Engineer: One phenylalanine on our target, an RHS repeat protein from Burkholderia, is ringed by side chains from the starting minibinder.

Target: RYDSRGQLVAIVDASGSEARFEYDDAQQLVAVRLPTGLRVELEYDHLRRLIARKAPDGTTTSYRYGARGELLRIVQGDRETRLDYDARLRSSEIVLPGGARFRRQVDVLGRLLEETGPDGQCTRFDYRAGPDNPRGALRTITRP

Starting binder: MKSRRFEFEGYDILIVSDDDDDDEDNPMIFVYDKKTGLAHVVFGKYELLAFLSKRNVSILDLQ

Computed backbone of the complex, before any changes:
Amino acid sequence: RYDSRGQLVAIVDASGSEARFEYDDAQQLVAVRLPTGLRVELEYDHLRRLIARKAPDGTTTSYRYGARGELLRIVQGDRETRLDYDARLRSSEIVLPGGARFRRQVDVLGRLLEETGPDGQCTRFDYRAGPDNPRGALRTITRP
Amino acid sequence: MKSRRFEFEGYDILIVSDDDDDDEDNPMIFVYDKKTGLAHVVFGKYELLAFLSKRNVSILDLQ
Repeated sequence: RYDSRGQLVAIVDASGSEARFEYDDAQQLVAVRLPTGLRVELEYDHLRRLIARKAPDGTTTSYRYGARGELLRIVQGDRETRLDYDARLRSSEIVLPGGARFRRQVDVLGRLLEETGPDGQCTRFDYRAGPDNPRGALRTITRP
Repeated sequence: MKSRRFEFEGYDILIVSDDDDDDEDNPMIFVYDKKTGLAHVVFGKYELLAFLSKRNVSILDLQ
């Protein structure tokens, strides 16, 4: 379901469970009503960036950004998730509160070249252009 | 720790849940905008769908 401004206001899943979405006058999502009737609340700064999320159990999540607008930290109580980026925003690493790490690297077109999960397993993607692939579409996926 | 990855409509999506937390209704979801290389974080399927709908992304394929 959508409102008169084209915003998604409700989803009904296959079981008939319904979630509802509330927006402010700037069309920013400010609340989610879960099918359970419980409510998530969301807050934004003046740059329209999400800065806080309040879960139904009272848990608050804070979001911190760098000078390039990049999300750098997510704090939930004493648990912190960190995100690091290279200078060109083509490599990133996520470090979860337990120390698990996820890495990704993209090419200049934003296409995924490599990702590494917390177990160290690396997946690579190949887009080499040639006579049979002149547009450089995805050719191969390689896993260890 | 559990994770799932897929690409959808210009976003690389990484869904992460704790092995000790069996709450599949509220996993942490990292949404990478492939155009900018920047990540957004939402929690759970409903927040993800709302996020994608605001970017004019069809969400019917996710259901």

What surrounds it?

Analyst: That is target F102, met by binder M1, S3, L14 and V16. Every structure and binding outcome here is a computer prediction, not a measurement. Each variant is compared with the template, the best design so far.

Engineer: After binder edits R to E at position 5, Y to D at 32, V to F at 41 and F to Y at 43, is binding more or less avid?

Analyst: Less avid, the prediction says, with no reliable placement. In the template, R5 pairs with target E115 and Y32 leans on target R104. Putting an acid opposite E115 may hurt, though any edit could contribute.

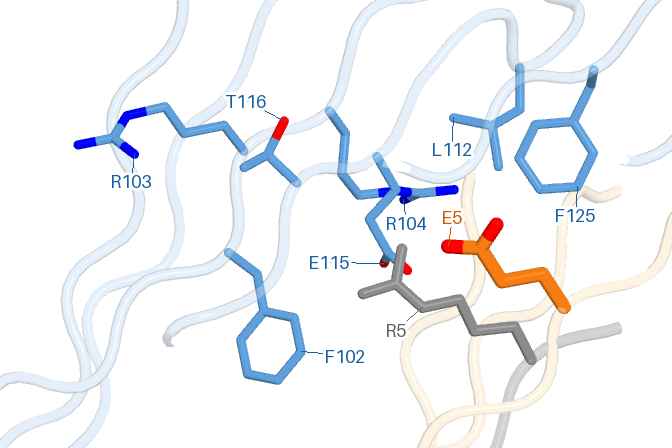
R to E at position 5, near target E115, with old side chains gray, new ones orange and target residues blue. Each close-up shows one of several predicted models, with close polar atoms joined by dashes; only those that persist from model to model count as bonds in the text.

Engineer: Rank F to I at position 43 plus K to R at 54 against the template.

Analyst: The template is predicted far stronger. Its F43 covers target R53, T61 and Q76, while its K54 meets Y23 and the Q27 backbone. The variant's position is too uncertain to explain the loss.

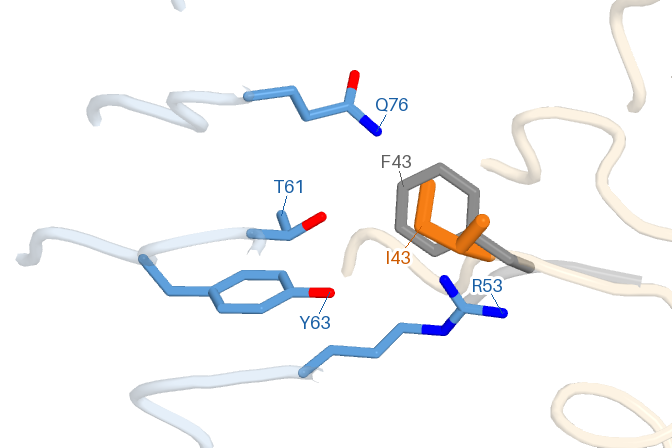
F to I at position 43, overlaid on the earlier pose beside target R53 and T61.

Engineer: Assess whether Y to F at position 32, K to Q at 34, G to Y at 37 and K to Q at 54 damage binding.

Analyst: They don't; predicted binding improves, and this becomes the template. Where glycine offered little, Y37 lies against target L89, R90, V106, V108 and G110, hydrogen-bonding to the V108 backbone. Binder F32 adds target I94, Q34 settles against G110 and R111, and Q54 keeps lysine's contacts. The credit can't be divided.

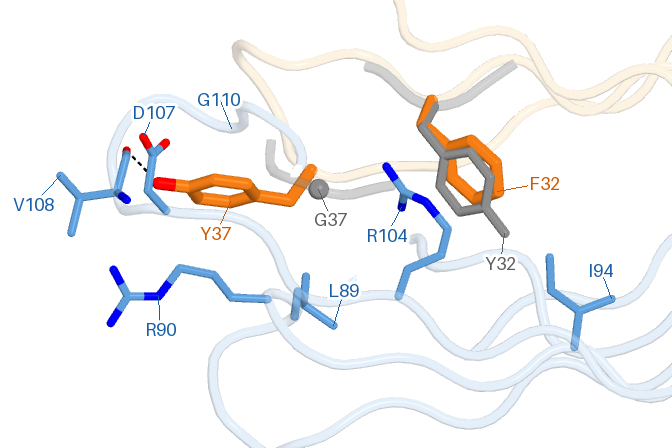
G to Y at position 37 and Y to F at 32, with target R90, I94 and V108.

Engineer: Assume F to G at position 30 and Q to F at 54. Is binding predicted to drop?

Analyst: Yes, steeply, leaving no dependable pose. Glycine removes the ring covering a largely hydrophobic patch on the target's strands, and phenylalanine lacks glutamine's hydrogen-bonding group. Either could matter.

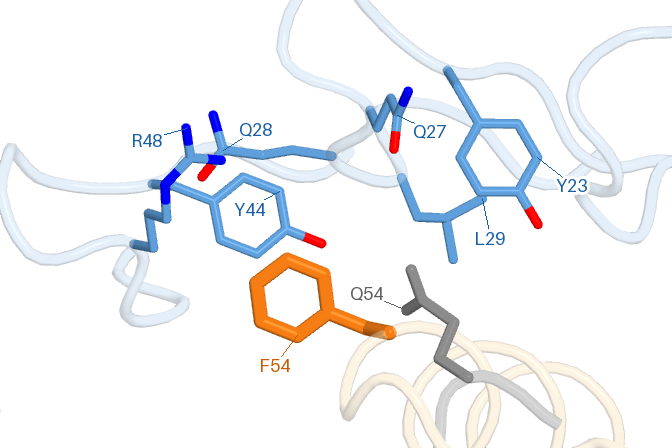
Q to F at position 54, near target Y23 and Q27.

Engineer: Should S to K at position 3, F to L at 32, Q to R at 34 and I to R at 59 count as a gain?

Analyst: No, modelled binding falls. Binder K3 gains a salt bridge to target E115, but L32 loses target I94, R34 loses R111 and R59 leaves L8. The new charge pair apparently cannot compensate.

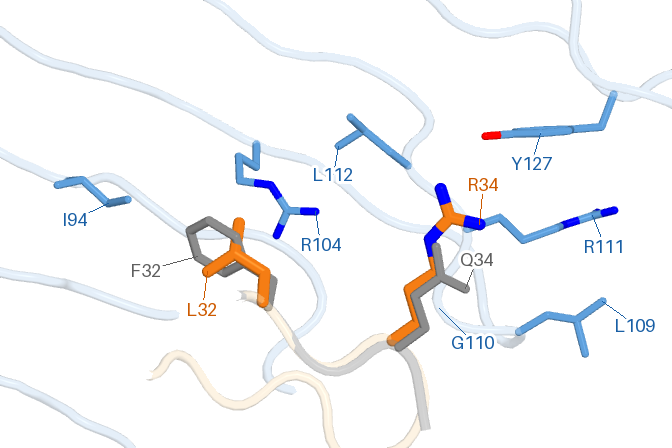
Q to R at position 34 and F to L at 32, with target R104, G110 and R111.

Engineer: After M to K at position 28, Y to G at 37 and L to K at 60, is binding more or less avid?

Analyst: Apparently neither; the prediction is level, so the template stays. Binder Y37's contacts vanish, while K28 reaches target I74 and hydrogen-bonds to T81. Position 60 stays free. Either the changes offset, or the tyrosine matters less than its footprint suggests.

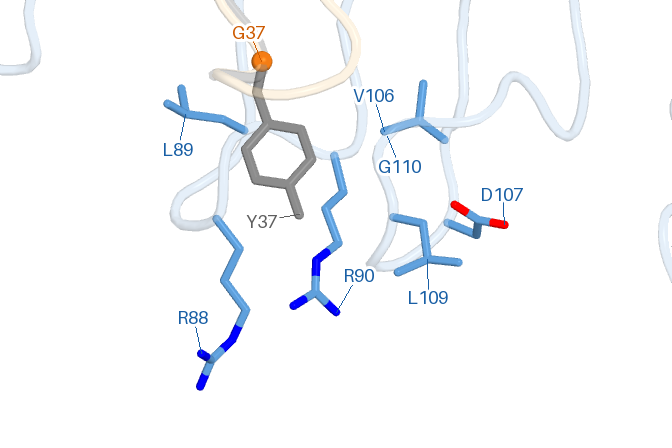
Y to G at position 37, facing target L89, R90 and V106.

Engineer: Rank F to M at position 32 plus L to R at 60 against the template.

Analyst: They look equivalent in the model. Binder M32 keeps target R104 but drops I94, suggesting that contact is dispensable. R60 makes no lasting contact.

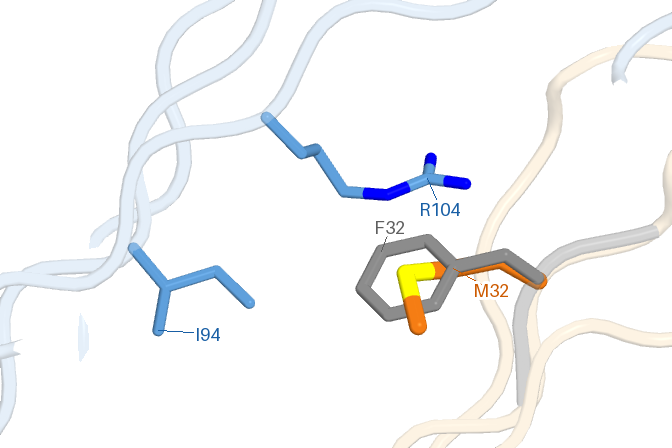
F to M at position 32, beside target I94 and R104.

Engineer: Assess whether F to N at position 30, Q to Y at 34 and Y to N at 37 damage binding.

Analyst: They do; predicted binding suffers. Binder N30 retains only target I94, N37 only L89, and Y34 merely grazes its neighbours. A small polar side chain at 30 probably covers the hydrophobic patch poorly.

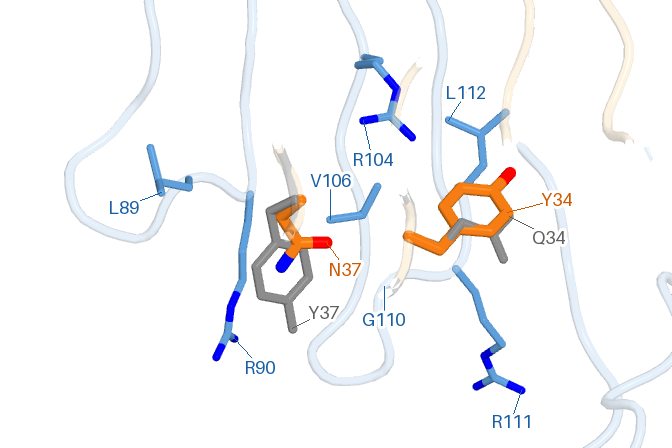
Y to N at position 37 and Q to Y at 34, with target L89 and G110.

Engineer: Assume F to Q at position 43 and Q to N at 54. Is binding predicted to drop?

Analyst: No, it stays about level, and neither edit is kept. Binder Q43 still meets target R53, so a ring seems optional there. The shorter N54 loses target Y23 but preserves the Q27 backbone hydrogen bond.

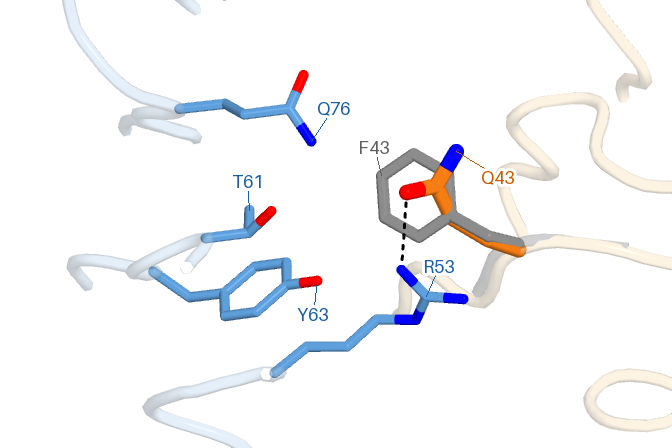
F to Q at position 43, near target R53 and T61.

Engineer: Should F to H at position 43 with D to P at 61 count as a gain?

Analyst: Yes, a predicted gain, and both enter the template. Binder H43 keeps target R53 and adds a hydrogen bond to Y63, which phenylalanine cannot make. P61 sits clear of the target but could help by stiffening its loop.

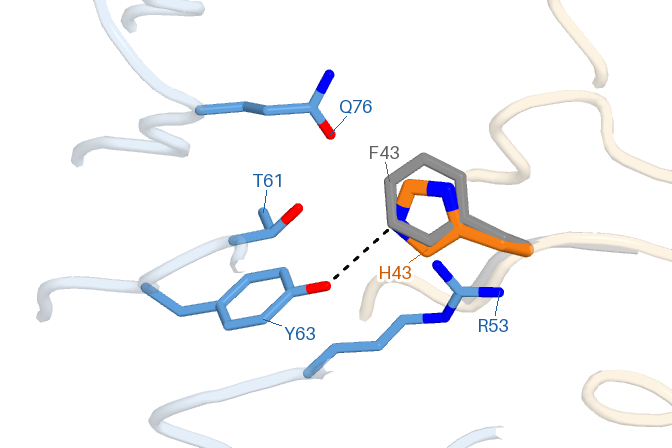
F to H at position 43, with target R53 and Y63.

Engineer: After L to V at position 14 and Q to N at 54, is binding more or less avid?

Analyst: Less avid, by prediction. Binder V14 scarcely reaches target F102, and S3 loses it too. N54 again gives up target Y23, but that was tolerated earlier, so the shortened side chain at 14 is the likelier cause.

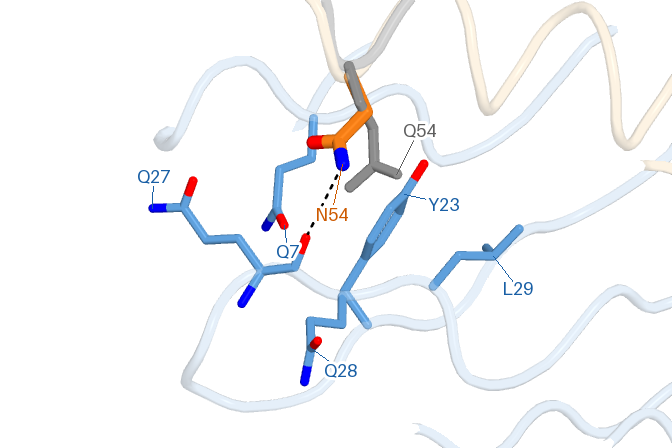
Q to N at position 54, beside target Y23 and Q27.

Engineer: Rank R to H at position 5, H to F at 43 and Q to I at 54 against the template.

Analyst: The template is predicted stronger. Binder H5 keeps arginine's contacts with target L112 and F125. However, F43 forfeits the hydrogen bond to target Y63 and I54 the one to Q27, plausibly costing more than nonpolar packing returns.

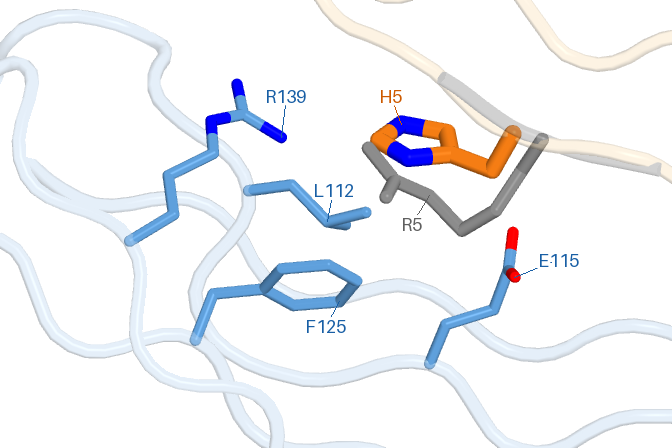
R to H at position 5, near target L112 and F125.

Engineer: Assess whether M to N at position 1 and A to N at 50 damage binding.

Analyst: They don't; computed binding is stable, and the template stands. Binder N1 still touches target L96. N50 keeps target F21 and adds L29 and a hydrogen bond to Y23, but binder Q54 and I59 lose packing, perhaps cancelling the benefit.

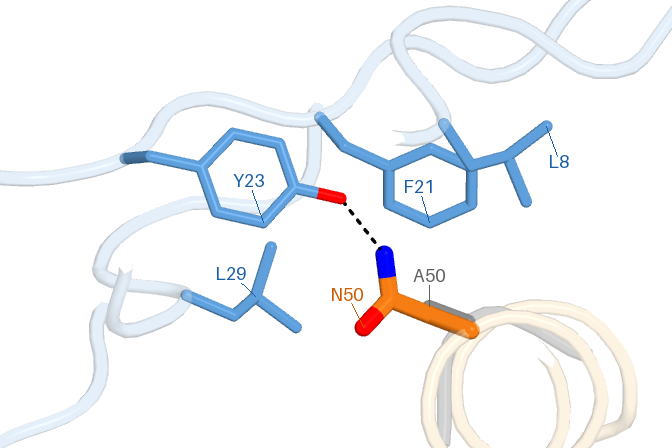
A to N at position 50, among target F21, Y23 and L29.

Engineer: Assume D to N at position 25 and P to A at 27. Is binding predicted to drop?

Analyst: No, it's predicted to rise, giving a new template. Binder N25 now rests on target L34, where a neutral amide may suit better than a charge. A27 makes no contact, though nearby binder M28 gains target I74 and F30 gains L83.

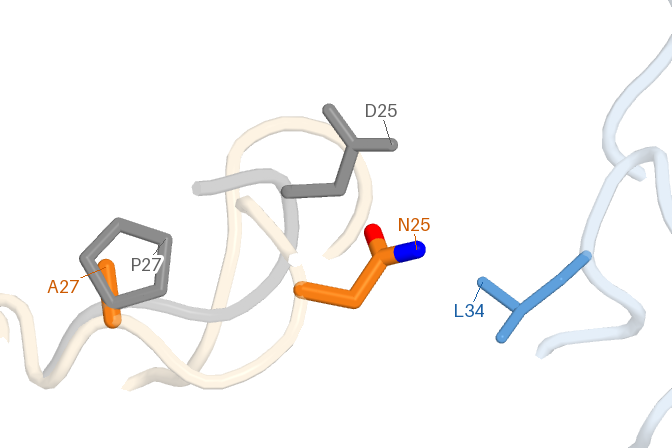
D to N at position 25 and P to A at 27, with target L34.

Engineer: Should E to D at position 7, N to G at 56 and L to D at 60 count as a gain?

Analyst: Yes, modelled binding strengthens, and the template takes all three. Binder D7 only brushes target Y127 and the others stay clear, so contacts don't explain it.

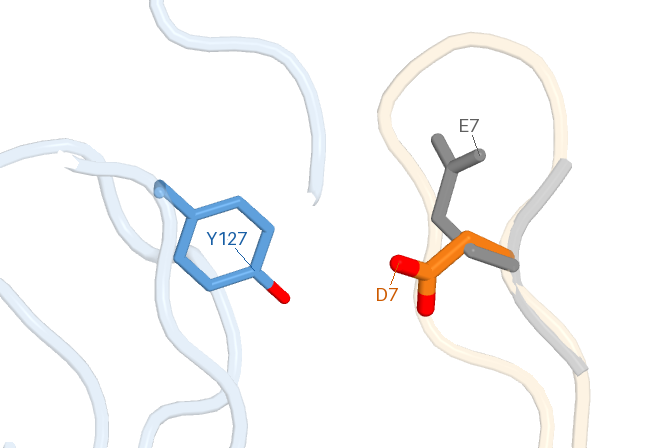
E to D at position 7, near target Y127.

Engineer: After R to H at position 5, L to E at 14 and F to Y at 30, is binding more or less avid?

Analyst: Far less avid, the model indicates. Binder E14 brings negative charge near target E115, binder M1 and S3 lose target F102, and Y30 loses L83 and L96. H5 keeps its contacts. Repulsion and a hydroxyl in a greasy patch are both plausible causes.

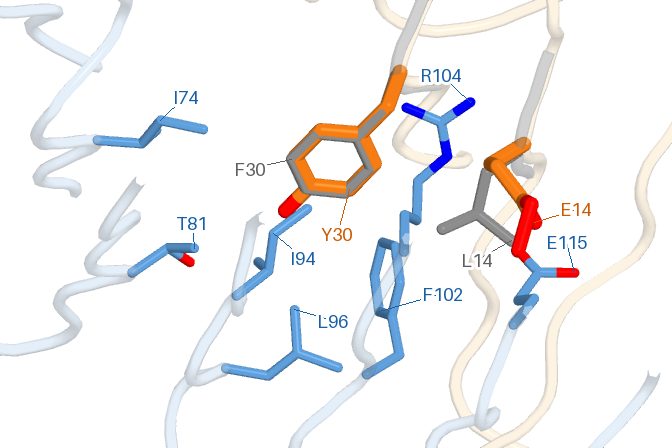
F to Y at position 30 and L to E at 14, with target L96, F102 and E115.

Engineer: Rank L to H at position 38 plus E to L at 47 against the template.

Analyst: The template wins in the prediction. Binder H38 shifts from target E70 to G69. L47 finds target V32 and L42 but gives up the salt bridge to R53, possibly the greater loss.

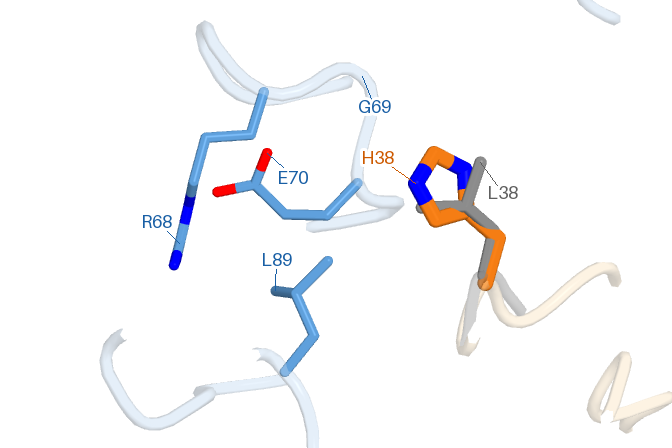
L to H at position 38, beside target G69 and E70.

Engineer: Which design comes out best?

Analyst: The current template, predicted to bind far better than the start, with a confidently modelled interface.

Final binder: MKSRRFDFEGYDILIVSDDDDDDENNAMIFVFDQKTYLAHVVHGKYELLAFLSQRGVSIDPLQ

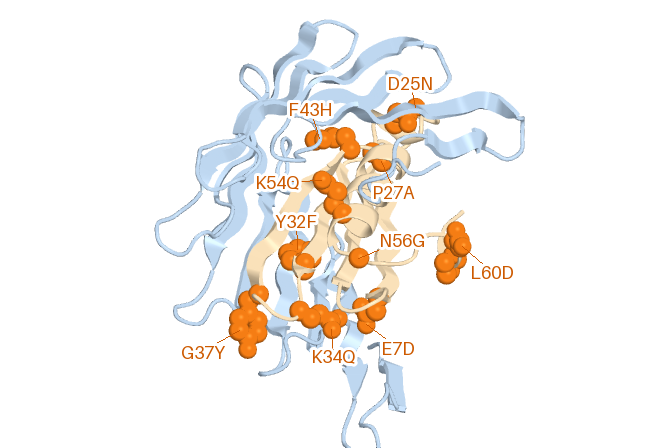
The final complex, target pale blue and binder pale orange, with changed side chains as orange spheres.

Engineer: What does this target want?

Analyst: The predictions favor hydrophobic cover across its strands: binder F30 on target I74, L83, I94 and L96, and binder L14 and V16 on target F102. Binder V41 on target L71 and I74, and Y46 on F21, persist from the start, though their importance is never isolated.

They also favor selected polar partners: binder E47 and D12 opposite target R53 and R104, histidine at 43 beside target Y63, and an amide at 54 for the target's Q27 backbone. Binder 32 and 37 seem more forgiving.

Avoid shrinking or adding polarity at binder 14 and 30, placing acids near target E115, and giving up polar pairing at 47 or 54. Since the edits come in groups, each preference remains an inference.